The starting design is a 112-residue nanobody directed at a MarR family protein from Chloroflexota, possibly a single domain of it. Structures and binding outcomes are all computed, and nothing has been measured. Numbering runs sequentially along each chain, not by an antibody scheme.

Target: MAEWSLFTNHANVLLAITRNPDIRLRELAAEVGISERAVKRIVADLERAGYLQRERHGRRNHYQINTEAAVATPIARGVHLGALITALLPMIAQSI

Starting design: EVQLVESGGGLVQAGGSLRLSCVASGITIRGRVMAWYRQPPGNERDWVATIFQSLTNYADSVKGRFTVSRDNAKNTLYLQMNSLEPEDTATYYCWDERDRIWGQGTLVTVSS

Predicted starting complex, target first:
Amino acid sequence: MAEWSLFTNHANVLLAITRNPDIRLRELAAEVGISERAVKRIVADLERAGYLQRERHGRRNHYQINTEAAVATPIARGVHLGALITALLPMIAQSI
Amino acid sequence: EVQLVESGGGLVQAGGSLRLSCVASGITIRGRVMAWYRQPPGNERDWVATIFQSLTNYADSVKGRFTVSRDNAKNTLYLQMNSLEPEDTATYYCWDERDRIWGQGTLVTVSS
């Protein structure tokens, strides 16, 4: 059986940013296990979809996650990003 | 220098209430993933509650009794603990996910 993950790279990037909103692109690539070029593309996708915004704070970006963003999915029932993140908070907090 | 300093612990009778504070310095806690943990005597640290922006979640053992909140103006994280039981006796720690740091802890003792 081929190995697979429930979470896409887009989801993992979003979660890594939730954990550290000041994360640098190189750090983000290392955490998710993909290239910096792939991370740049994914961050742009997430920003375009309205899931996050980035601001320049000194020499690094700061990310603000839009928890009110609607999650587009063919099987969705009005799910907002905040509801998904809330379900994952126990997992995030126990990563220590 | 980043510091988290917990306070508000003490001795309380079962059924009582306490509010713990965690004052942060060297960072701003606004919007960050912050958490409360507790370590009962002779045991491992257990997760209690997490907050991200205005979103919160809790360990099953404290749901309905504990509330995590933060005051961005005071750069302070709170844990309101109601209906305390002896099994809530522990040292309570504040955690900052971004910087991966602990506070020094504040002891809560709940007597029967």

The binder's CDR2 lies along the target helix bearing I85, T86, L89 and A93 and reaches the strand at I65. CDR1 touches target T18, CDR3 meets target R19, N20 and D22, and framework aromatics cover target P90 and I96. Each design mutates the reference, meaning the best binder so far, initially the starting design.

## Design 1: T56S, N57Y

T56 only grazes the target, while N57 hydrogen-bonds to the backbone of target T86 and rests against L89 and P90. Relative to the reference, predicted binding deteriorates sharply. No reliable pose emerges. Tyrosine may be too large to replace asparagine's close backbone contact, though T56S could contribute. Both mutations are dropped.

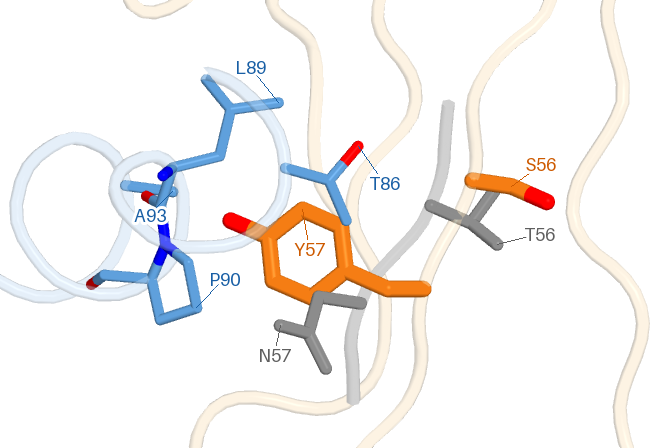
N57Y and T56S near target T86, L89 and P90, with old side chains gray, new ones orange and target residues blue. Here and below, any dashes link polar atoms that lie close in one sampled model; the text counts only contacts that most of the models share.

## Design 2: L55M, R100G

L55 packs against target T67, G82 and I85; R100 touches target I96 and lies near the like-charged R19. After these mutations, the binder is expected to bind far more loosely. The model cannot place it confidently. Methionine may fit less snugly than leucine, or glycine may loosen CDR3. The reference stands.

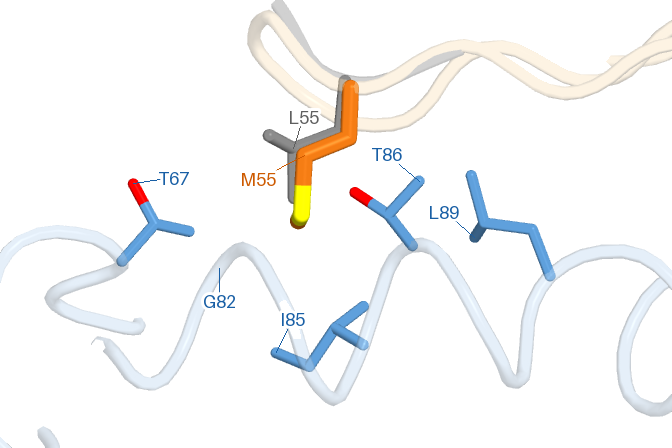
L55M, overlaid on the earlier pose, near target T67, G82 and I85.

## Design 3: F52Y, R98S

F52 sits against target T18, I65 and I85. R98 hydrogen-bonds to target N20 and forms a salt bridge with D22, close to the like-charged R60. Predicted binding goes down. Y52 keeps the same partners, and S98 touches N20 and bonds to the target R19 backbone, but the salt bridge disappears, as does R100's contact with target I96. The lost charge pair or a poorly accommodated hydroxyl could be responsible. Neither mutation is kept.

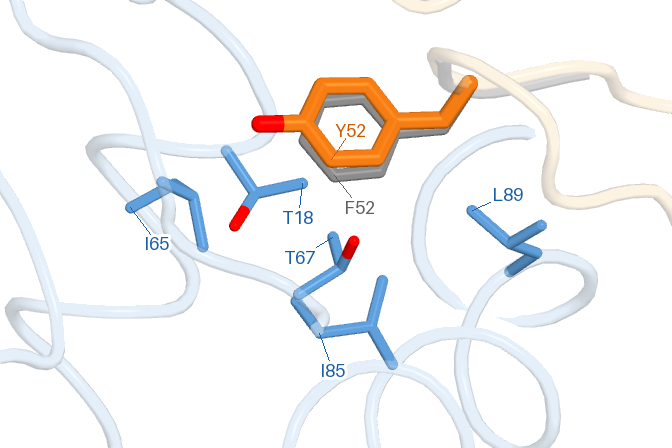
F52Y among target T18, I65 and I85.

## Design 4: R32L, R98K

R32 only brushes target D22, while R98 engages N20 and D22. In silico, this variant's affinity improves over the reference. L32 now packs against target P21, and K98 against N20 and P21, although the salt bridge and R100's contact with target I96 are absent. Covering the proline with a nonpolar side chain plausibly helps, as may reducing positive charge near target R19 and R60. This design becomes the reference.

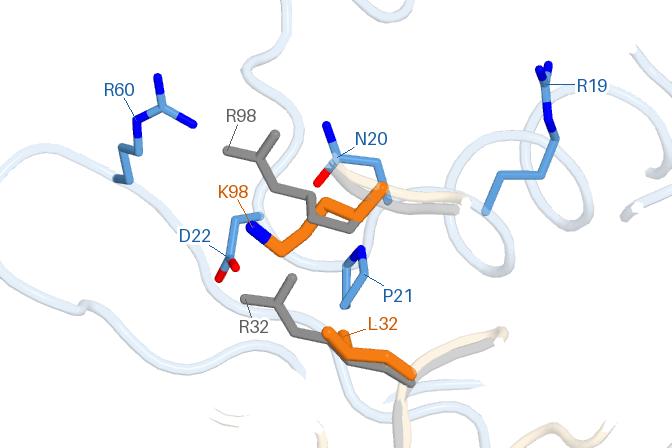
R32L and R98K beside target N20, P21 and D22.

## Design 5: T50I, E97Q

T50 contacts target L89 and A93, and E97 forms a salt bridge with target R19. Modelling suggests better binding. I50 adds target P90, Q97 trades the salt bridge for packing on target R19 and A93, and binder W95 and W102 reach target S95. Isoleucine retains threonine's branched shape and probably suits this nonpolar helix face better, though the mutations are not tested separately. Both carry forward.

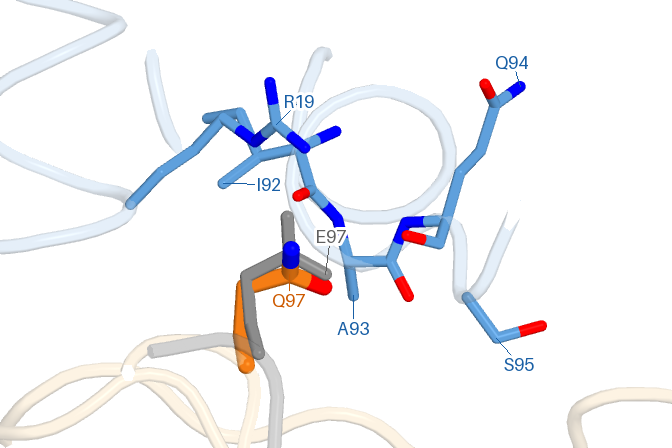
E97Q near target R19, I92 and A93.

## Design 6: L32N, I50H

L32 covers target P21, and I50 meets target L89, P90 and A93. Introduced together, these mutations severely compromise predicted affinity. No dependable pose is found. Both put polar groups against nonpolar surface, a likely penalty, and the reference is unchanged.

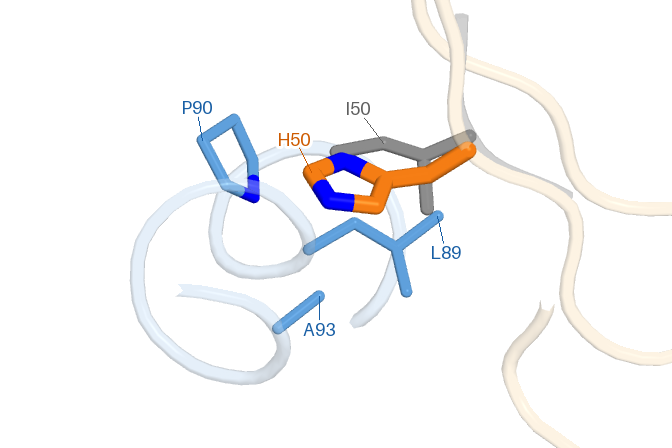
I50H facing target L89, P90 and A93.

## Design 7: V33L, I50T

V33 touches target T18, I92 and A93, and the second mutation returns I50, on the same helix, to threonine. Relative to the reference, computed binding deteriorates. L33 finds no new partners, and T50 loses target P90. This is consistent with a preference for isoleucine at 50, although the larger leucine may also crowd its site. Both are discarded.

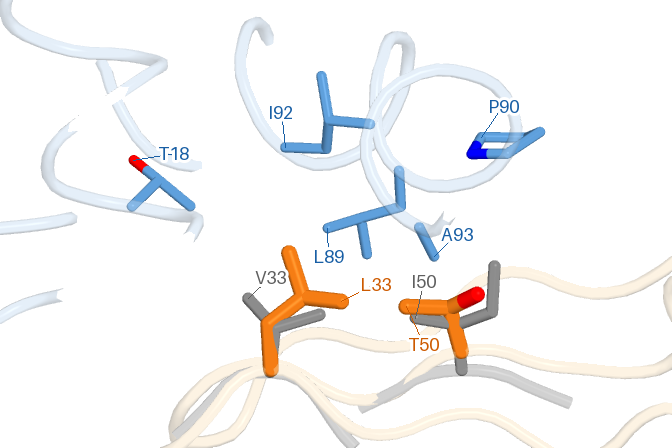
V33L and I50T near target T18, L89, P90 and A93.

## Design 8: F52L, Q53G

F52 spans target T18, I65 and I85, while Q53 hydrogen-bonds to the target I65 backbone. After these mutations, the binder is predicted to bind much more loosely. L52 touches only target L89, G53 has no lasting contact, and binder V33, I50 and Q97 lose some helix packing. CDR2 appears to have lost its hold on the strand. The reference stays.

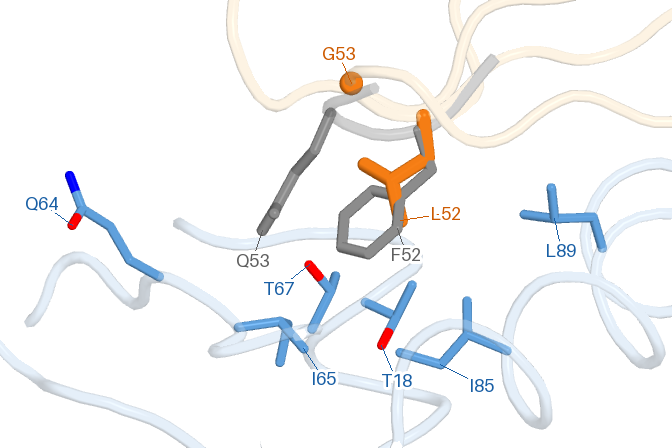
F52L and Q53G near target T18, I65, I85 and L89.

## Design 9: I50P, W95R

I50 rests on target L89, P90 and A93; binder W95 bonds to the target A93 backbone and touches S95. Predicted binding stays about level. P50 retains only L89, and R95 bonds to the target S95 backbone. Binder V33, N57 and Q97 lose packing, but W47 gains target A93 and Q94, and Q97 gains a backbone hydrogen bond to target R19. These shifts may offset one another, and the reference is retained.

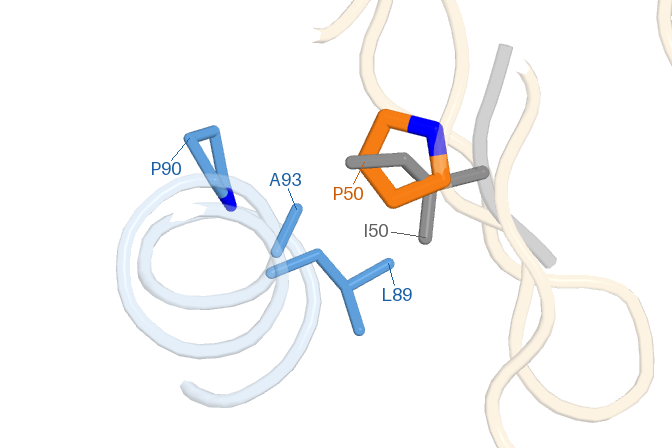
I50P beside target L89, P90 and A93.

## Design 10: I50L, R100S

I50 lies on the target helix, while R100 merely sits near target R19. In silico, affinity falls far below that of the reference. The complex has no convincing pose. Leucine branches farther from the backbone and may fit poorly, or R100 may support CDR3 in a way its contacts do not reveal. Neither change is adopted.

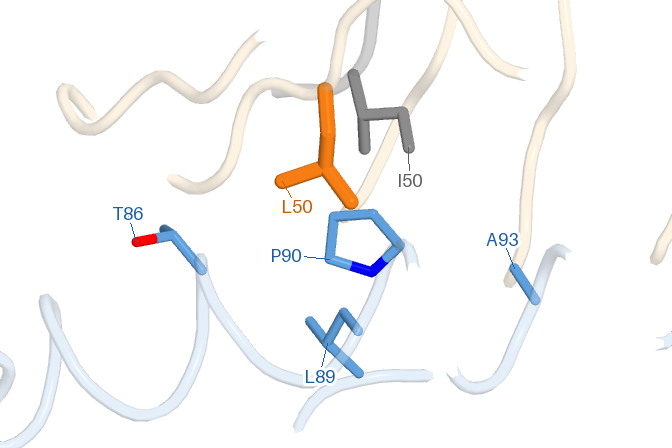
I50L near target L89, P90 and A93.

## Design 11: L55Q, Q97I

L55 occupies the patch formed by target T67, G82 and I85, and Q97 leans on target R19 and A93. Modelling suggests much poorer binding. No pose is trustworthy. Glutamine brings an amide to a largely nonpolar patch, while isoleucine removes a polar group beside an arginine; either could be costly. Both are set aside.

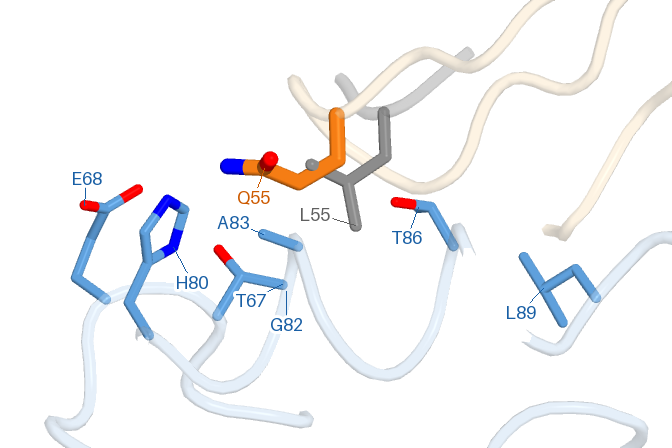
L55Q near target T67, G82 and T86.

## Design 12: I50M, L55Y

I50 packs against target L89, P90 and A93, and L55 against T67, G82 and I85. Together, these mutations greatly weaken predicted affinity. Y55 gains target A83, T86 and a hydrogen bond to E68 but leaves I85, while M50 loses A93. Binder V33 and N57 also lose helix packing, though R100 regains target I96. The longer side chains may push the binder off the helix. The reference holds.

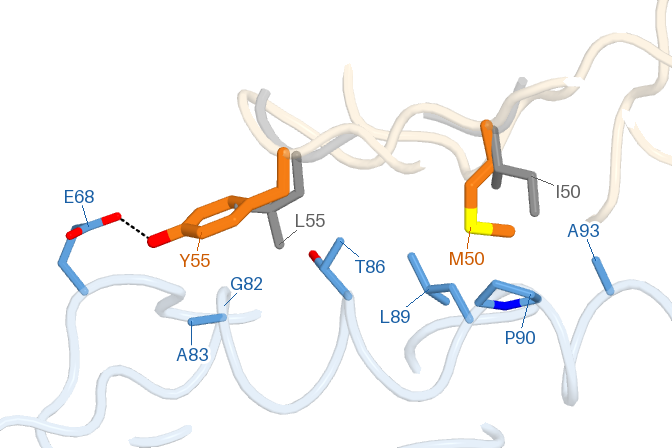
I50M and L55Y near target E68, G82, T86 and L89.

## Design 13: I50K, F52L

I50 contacts the helix around target L89, and F52 bridges target T18, I65 and I85. Relative to the reference, modelled binding deteriorates steeply. The binder's placement is uncertain. Lysine would bring a charge onto nonpolar surface, and leucine offers less area than the aromatic ring. Both are dropped.

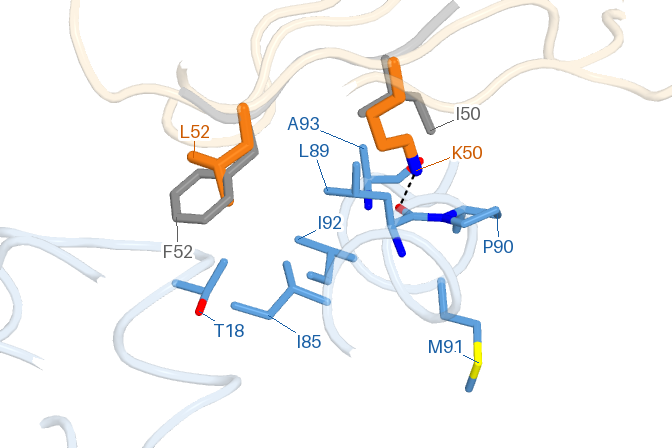
I50K and F52L near target T18, I85, L89 and A93.

## Design 14: I50W, L55V

I50 and L55 hold opposite ends of the helix patch, at target A93 and G82 respectively. After these mutations, the binder is expected to bind far more weakly. No credible pose results. Tryptophan is probably too bulky, and valine may be too short to reach target I85. The reference is unchanged.

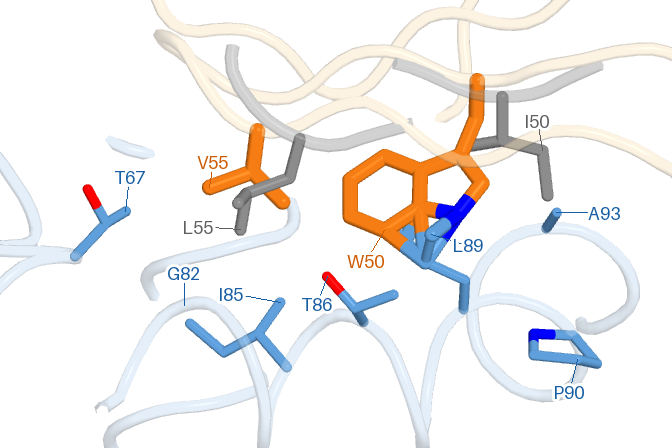
I50W and L55V near target G82, I85, L89 and A93.

## Design 15: Y58E, D99N

Neither Y58 nor D99 makes a sustained contact with the target. Predicted binding goes up. The new residues also stay clear of it. Elsewhere, binder Y37 gains target I96, W47 gains A93 and I50 exchanges P90 for I92, while V33 loses I92 and A93. These contacts do not clearly explain the gain, which may be indirect. This design becomes the reference.

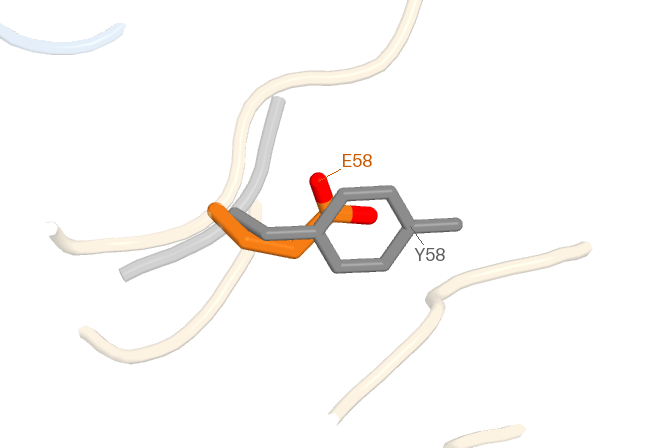
Y58E, with no target residue close enough to draw.

## Design 16: F52I, K98N

F52 contacts target T18, I65, I85 and L89, and in this reference K98 touches target N20 and forms a salt bridge with D22. In silico, affinity declines sharply. I52 loses I65 and I85, N98 only skims the target loop, and binder L32, V33 and Q97 lose packing. Removing both the ring and the charge probably loosens separate anchors. Neither mutation is kept.

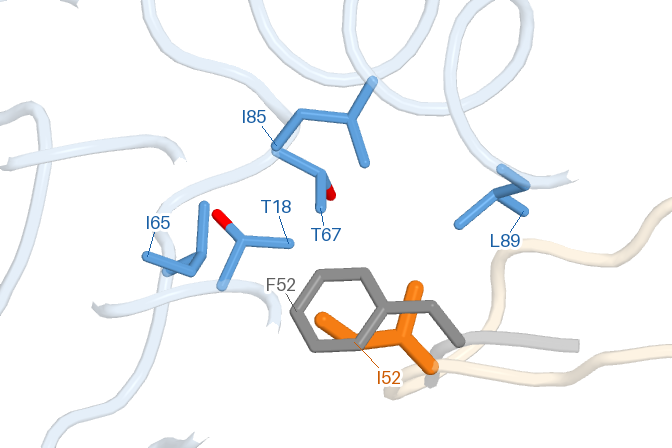
F52I near target T18, I65, I85 and L89.

## Final design and target preferences

Design 15 is the best overall, carrying R32L, T50I, Y58E, E97Q, R98K and D99N. It has a confidently modelled interface and is predicted to bind far better than the starting design.

Final design: EVQLVESGGGLVQAGGSLRLSCVASGITIRGLVMAWYRQPPGNERDWVAIIFQSLTNEADSVKGRFTVSRDNAKNTLYLQMNSLEPEDTATYYCWDQKNRIWGQGTLVTVSS

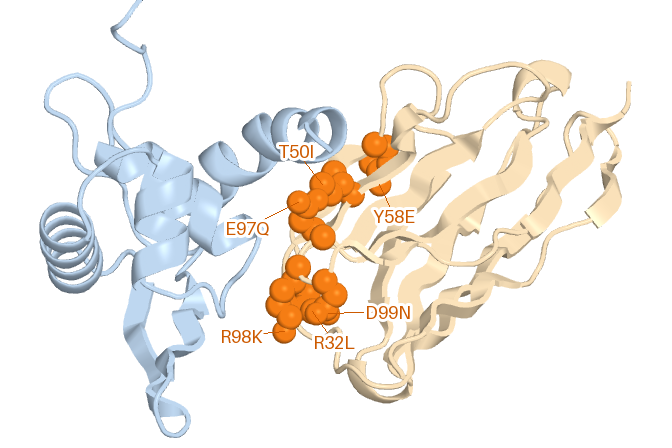
The final complex, with the target pale blue, the binder pale orange and mutated side chains as orange spheres.

Because mutations come in pairs, preferences at single positions are inferences. The predictions favor closely fitted nonpolar side chains along the target helix: isoleucine at binder position 50 against L89, I92 and A93, phenylalanine at 52 bridging T18, I65 and I85, and leucine at 55 against T67, G82 and I85. Every design replacing F52 or L55 fares worse. At 50, compact threonine and proline appear more tolerable than longer, bulkier or charged residues.

Around this core, the predictions favor keeping the hydrogen bonds from binder Q53 and N57 to the target backbone, V33 against target T18, and the framework aromatics over target P90, A93 and I96. The target's R19–D22 segment appears to suit leucine at 32 over P21, lysine at 98 near D22 and neutral glutamine at 97 beside R19. The changes to avoid are those that crowd the helix, put polar groups on its nonpolar face or shrink the ring at 52.